# Design review: a minibinder against a Streptomyces barstar family protein

The target is a barstar family protein from Streptomyces: MRFTDGLDVVTPSGIREVLDEASRRGFALYVLDTDGRADRESFFHAVRETLPLDPPLTSSRSWDALADSLWEGLRTETSGSSRVVVVWRDVVTPDGAAEEDFRTALEVLGDVAGSLADPGITGGAPKHVPVRVAVGPRHGSTATATATAEDTGDRVYPRPA

The starting binder is: PENRAEWTIQEWLEYQDETGNADDFEAFLEAQIAEARRAGRSRRVLIRLQRILLRLRRKRRRR

Structure prediction before any mutation:
């Protein structure tokens, strides 16, 4: 199985396959664990604890600062040679204010991965960092209907405009 | 705008994110890129500055 470039949202069972493939192929694997949460503070905390940031963040209030530090951290992590995968493994379908935070986090991660892979941006030194995000239904939730449409790994969130 | 000349890139990014004042930050980034070129700064520095500017301009076009 090949990792496609960029960010993809997968099922909890799909993430197991991603983890197994990364291990089998010897990828450097970064695993974000937000304990099911997707709000800004939980995401920033997980990123600051787990992902390479250059420079380290001084606050949890700026998505743009996170995007810049993460881009530089991931770019320098490989010193040119390591294959890297980022996995956010356990998001429970967010609601309310956390839904907007989750969409922004996906946009940031996708933008970082996309700009790392762009030879025009990187001056001819692209780096392919697949990002995979597992989203599952909320236990005991009444808001599960949209996640059960088909057994095809259908997208949970619309693509950004 | 006192003390902006002493701000790091991260401080500028936080300020822009909090205030939405893109004009001052864009001008700052353009000046930094020009200075980095004149001073012969490393290609890595230029690439990072240009990436930040590209992201800022894309966000402004969306608004």
């Amino acid at each position: 199985m090949r990792f496609t470039d960029g960010l993809d949202v997968v099922t909890p069972s799909g993430i197991r396959e991603v983890l197994d493939e990364a291990s089998r192929r010897g990828f450097a694997l970064y695993v974000l664990d937000t304990d099911g949460r997707a709000d800004r503070e939980s995401f920033f905390h997980a990123v600051r604890e787990t992902l390479p940031l250059d420079p380290p963040l001084t606050s949890s209030r700026s998505w743009d600062a996170l995007a810049d530090s993460l881009w530089e951290g991931l770019r320098t992590e490989t010193s040119g040679s390591s294959r890297v995968v980022v996995v956010w493994r356990d998001v429970v379908t967010p609601d309310g204010a956390a839904e907007e935070d989750f969409r922004t986090a996906l946009e940031v991660l996708g933008d970082v991965a996309g700009s790392l892979a762009d030879p025009g941006i990187t001056g001819g030194a692209p780096k392919h960092v697949p990002v995979r995000v597992a989203v599952g239904p909320r236990h005991g939730s009444t808001a599960t209907a949209t996640a059960t449409a088909e057994d095809t790994g259908d997208r949970v969130y619309p693509r950004p405009a | 705008p006192e003390n902006r000349a002493e701000w790091t890139i991260q401080e500028w990014l936080e300020y822009q994110d909090e205030t939405g004042n893109a004009d001052d930050f864009e001008a700052f980034l353009e000046a930094q890129i020009a200075e980095a070129r004149r001073a012969g700064r490393s290609r890595r520095v230029l690439i990072r500055l240009q990436r930040i500017l590209l992201r800022l301009r894309r966000k402004r076009r969306r608004r």

No binder here has been made or tested, and all structures and binding effects are predictions.

## Leu13Phe

Binder Leu13, in helix 1, rests against target Asp64, Ala65 and Asp68. Phenylalanine here is predicted to improve binding over the starting design, and the edit is carried forward. The ring meets the same residues and probably covers them more fully, although binder Glu14 and Asp17 lose some contact around target Ser62.

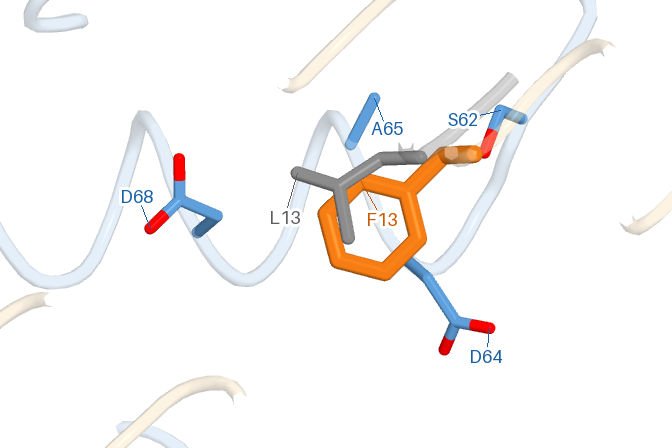
Leu13Phe beside target Ser62, Asp64, Ala65 and Asp68, with the old side chain gray, the new one orange and target residues blue. Dashes in these pictures mark polar contacts in a single prediction; the text follows the consensus of the predictions, so the two can differ.

## Asp17Gln/Arg48Tyr

Binder Asp17, in helix 1, hydrogen-bonds to target Ser62 near the like-charged Asp64. Binder Arg48, in helix 3, forms a salt bridge with target Asp68 and touches Glu72. Replacing both reduces predicted binding relative to the best design so far. The variant has no reliable modelled position; losing the salt bridge is one possible cause.

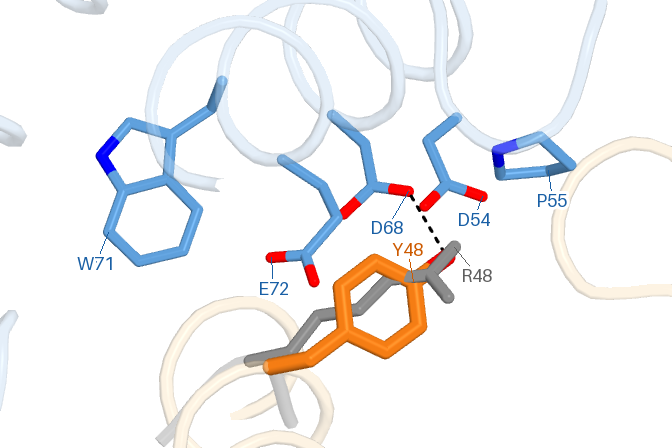
Arg48Tyr near target Asp68, Trp71 and Glu72.

## Arg43His/Arg51Phe

In binder helix 3, Arg43 hydrogen-bonds to the backbone of target Gly123. Binder Arg51 lies against target Trp71 and Ile121, pairs with Asp111 and hydrogen-bonds to Ser115. Together, the edits are predicted to be about neutral and are not kept. His43 makes no lasting contact, while Phe51 meets target Trp71, Arg75, Ile121 and Thr122. The ring's packing may offset lost polar contacts, including the salt bridges of binder Arg55.

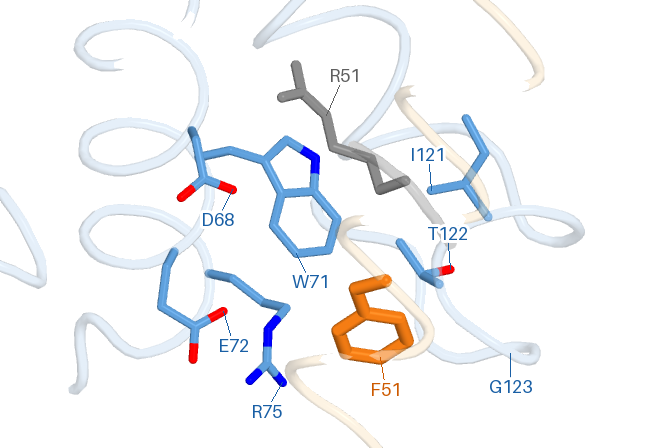
Arg51Phe among target Trp71, Arg75, Ile121 and Thr122.

## Arg44Gln/Arg48Lys

Binder Arg44, in helix 3, pairs with target Asp54 and Glu72 near the like-charged Arg75, while binder Arg48 pairs with target Asp68. The result is a predicted loss. Gln44 only grazes target Arg75, and Lys48 has no stable partner. Positive charge alone may be insufficient at position 48, but either edit could be responsible.

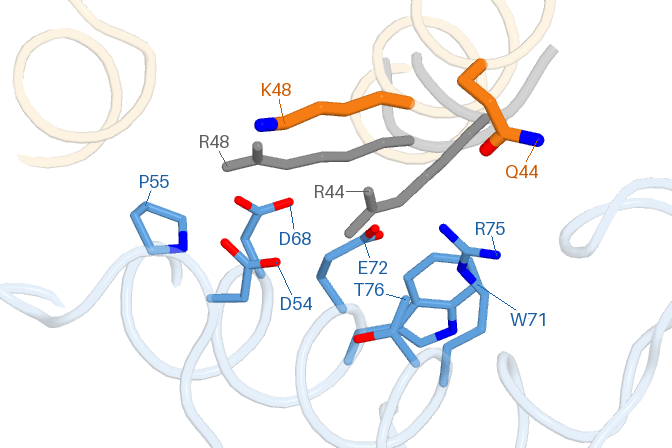
Arg44Gln/Arg48Lys with target Asp54, Asp68, Glu72 and Arg75.

## Asp17Asn/Arg48Asn

Asparagine replaces both binder Asp17, which bonds to target Ser62, and binder Arg48, the partner of target Asp68. Predicted binding is reduced. No dependable bound structure emerges, though a short, neutral amide is unlikely to substitute for the arginine's charge pairing.

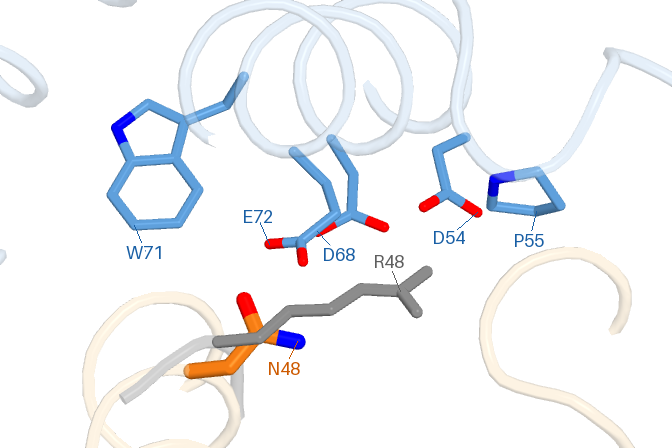
Arg48Asn near target Asp68, Trp71 and Glu72.

## Phe13Glu/Gln16Arg

In binder helix 1, Phe13 covers target Asp64, Ala65 and Asp68, and binder Gln16 brushes target Asp64. This variant is predicted to impair binding severely. Its placement is uncertain, but a carboxylate between the target's aspartates would plausibly be repelled.

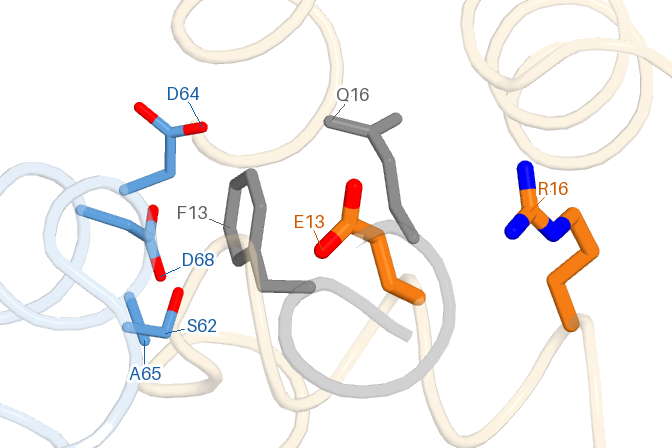
Phe13Glu/Gln16Arg laid onto the earlier design's pose, with target Asp64, Ala65 and Asp68.

## Arg44Phe/Arg48Gln

Binder Arg44 and Arg48 together engage target Asp54, Asp68 and Glu72. Exchanging them for an aromatic ring and an amide is predicted to be deleterious. The complex cannot be modelled with confidence; the likely cost is the removal of positive charge opposite an acidic surface.

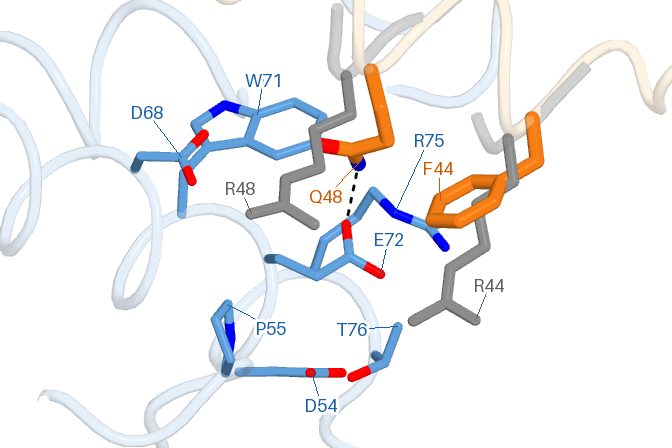
Arg44Phe/Arg48Gln with target Asp54, Asp68, Glu72 and Arg75.

## Arg44Leu/Lys59Arg

Binder Arg44 pairs with target Asp54 and Glu72, and binder Lys59, further along helix 3, with target Asp64. The edits bring a predicted loss. Arg59 keeps the salt bridge, whereas Leu44 trades its charge pairs for contact with target Arg75. That makes position 44 the likelier cause, though it is not isolated.

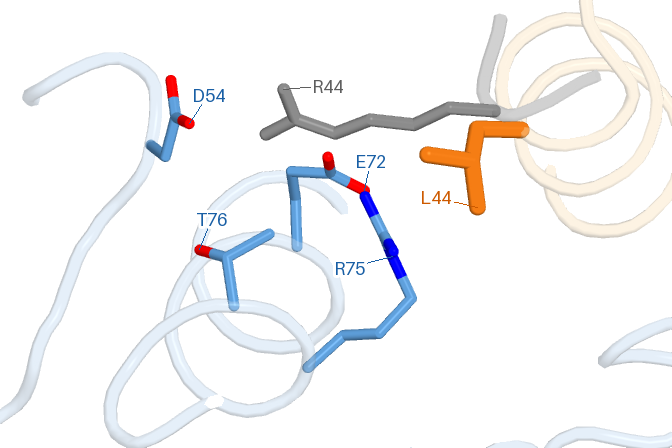
Arg44Leu beside target Asp54, Glu72, Arg75 and Thr76.

## Phe13Glu

Binder Phe13, lying over target Asp64, Ala65 and Asp68, now changes alone. Predicted binding is greatly reduced, with no trustworthy pose. Glutamate is thus enough for a large loss without Gln16Arg, probably because it both removes packing and brings like charges together.

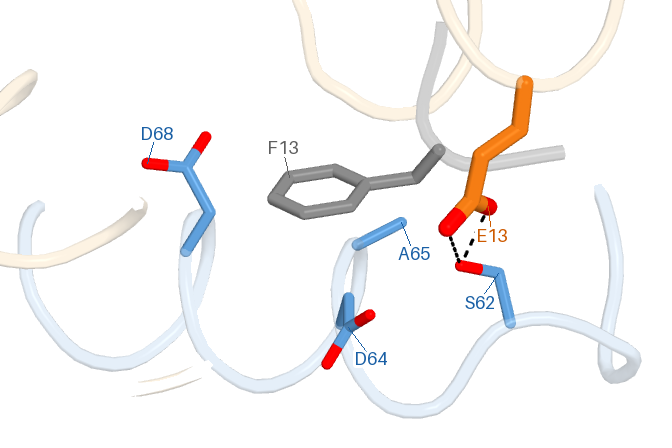
Phe13Glu with target Ser62, Asp64, Ala65 and Asp68.

## Ile47Asn

Binder Ile47, in helix 3, sits against target Thr122. Asparagine produces a large predicted loss and leaves the binding geometry unresolved. So modest a contact does not fully explain this; asparagine may disrupt a nonpolar patch and also weaken the helix.

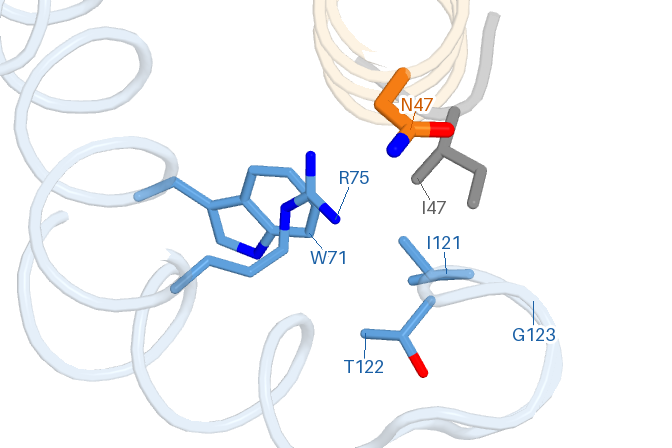
Ile47Asn laid onto the earlier design's pose, near target Trp71, Arg75 and Thr122.

## Gln10Ala/Asp17Glu

Binder Gln10, in helix 1, hydrogen-bonds to target Thr58 and touches Leu57 and Ala65; binder Asp17 bonds to target Ser62. Predicted binding is essentially unchanged, and neither edit is kept. Ala10 lightly contacts the target around Pro56 and Ala65, and Glu17 skims target Arg61 and Ser62. The lost hydrogen bonds may be dispensable, or offset by a new one from binder Arg48 to the backbone of target Asp54.

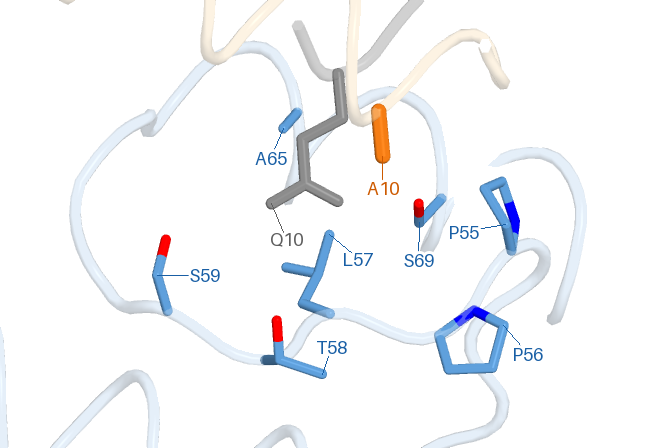
Gln10Ala beside target Pro56, Leu57, Thr58 and Ala65.

## Arg48Asn

Binder Arg48, which pairs with target Asp68 and leans on Glu72, is the only residue changed. The edit is predicted to impair binding. No pose is well defined, but the loss needs no edit at position 17, supporting a role for the arginine's reach and charge.

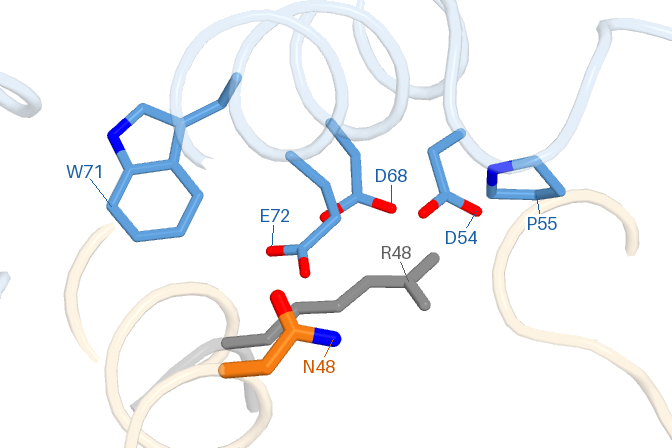
Arg48Asn with target Asp54, Asp68 and Glu72.

## Ile47Val/Arg51Gln

Binder Ile47 touches target Thr122, and binder Arg51 contacts target Trp71, Asp111, Ser115 and Ile121. Shortening both reduces predicted binding. Neither new residue holds a steady contact, and the binder shifts, bringing its Arg55 to target Asp68. The pair probably helps anchor helix 3.

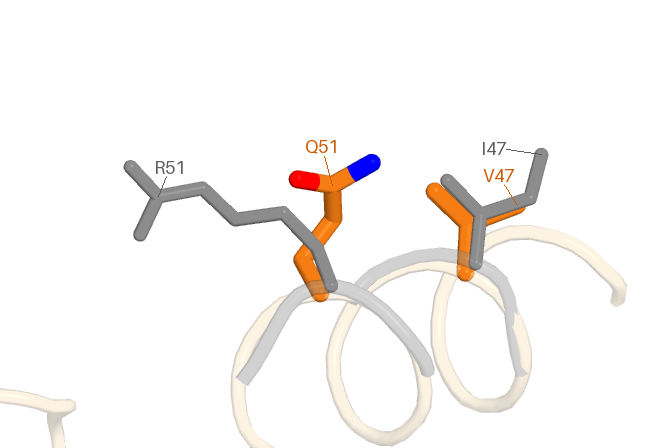
Ile47Val/Arg51Gln, with the old binder laid onto the new pose.

## Arg51His

Binder Arg51 lies against target Trp71 and Ile121, with polar links to Asp111 and Ser115. Histidine gives a large predicted gain and joins Phe13 in the best design so far. His51 gives up the Asp111 salt bridge but keeps the packing and the Ser115 hydrogen bond, and now also rests against that serine. A compact ring that can hydrogen-bond appears to suit this site.

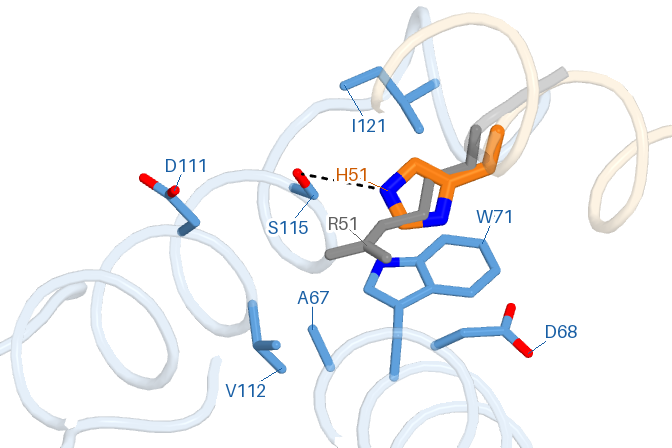
Arg51His among target Trp71, Asp111, Ser115 and Ile121.

## Gln16Glu/Asp24Gly

Binder Gln16 just reaches target Asp64, while binder Asp24, in helix 2, has no consistent target contact. The pair is predicted to be beneficial and is carried forward. Glu16 sits near the like-charged Asp64 and Gly24 stays out of contact, so direct contacts do not explain the gain. Elsewhere, binder Gln10 gains a hydrogen bond to the backbone of target Pro56, and target Arg61 switches from binder Glu14 to Asp17.

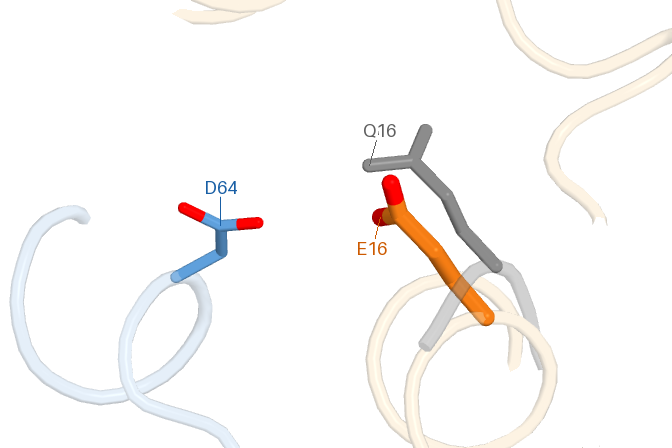
Gln16Glu beside target Asp64.

## Glu2Pro

Binder Glu2 lies in the N-terminal loop, without a stable target contact. Proline leaves predicted binding about the same and is not kept. It also stays off the interface, and the salt bridge between binder Asp17 and target Arg61 disappears at no evident cost.

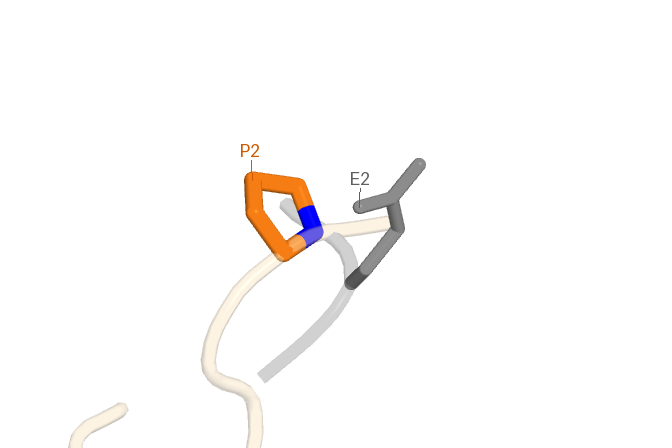
Glu2Pro, with no target residue close enough to show.

## Trp7Met/Asn21Asp

Binder Trp7 and Asn21 occupy loops, and neither steadily touches the target. Predicted binding is improved, and both edits are kept. The new residues make no lasting target contact either, while target Arg61 returns from binder Asp17 to Glu14. The effect may be indirect and cannot be assigned to either edit.

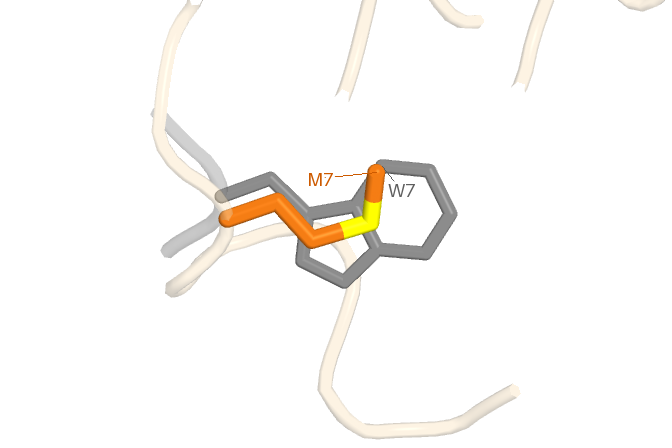
Trp7Met, with no target residue close enough to show.

## Trp7Met/Leu13Phe/Gln16Glu/Asn21Asp/Asp24Gly/Arg51His

The best design overall combines these edits: PENRAEMTIQEWFEYEDETGDADGFEAFLEAQIAEARRAGRSRRVLIRLQHILLRLRRKRRRR

Its predicted binding is greatly improved over the start, and its interface is modelled with confidence.

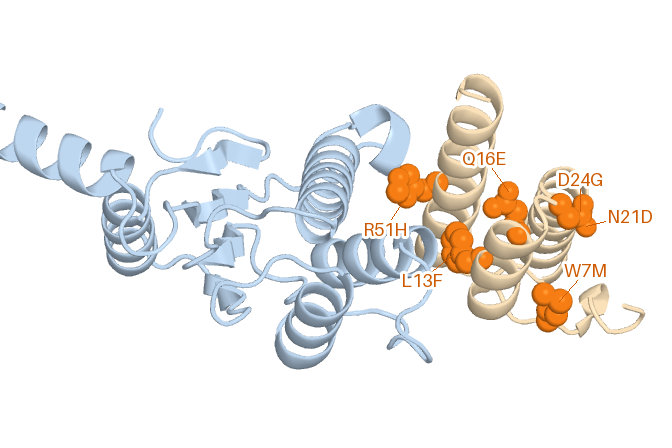
The final complex, with the target pale blue, the binder pale orange and side chains that differ from the start as orange spheres.

The predictions favor a binder that meets this acidic target with both rings and basic side chains from helices 1 and 3. The clearest preferences are phenylalanine at binder position 13, over target Asp64, Ala65 and Asp68, and histidine at 51, against target Trp71, Ser115 and Ile121. They also favor nonpolar isoleucine at 47, beside target Trp71 and Thr122, and arginine at 48 to pair with target Asp68.

Binder Arg44 seems worth retaining, although it is never edited alone and ends up contacting target Arg75 and Thr76 without its earlier salt bridges. Binder Arg55 and Lys59 pair with target Asp64, and binder Glu14 with target Arg61, but their individual value is untested. Binder positions 10, 17 and 43 appear more tolerant, on the evidence of paired edits, and changes outside the interface can help.

The predictions argue against an acidic residue at position 13, a small polar one at 47, shortening 47 and 51 together to valine and glutamine, and giving up the arginine at 48.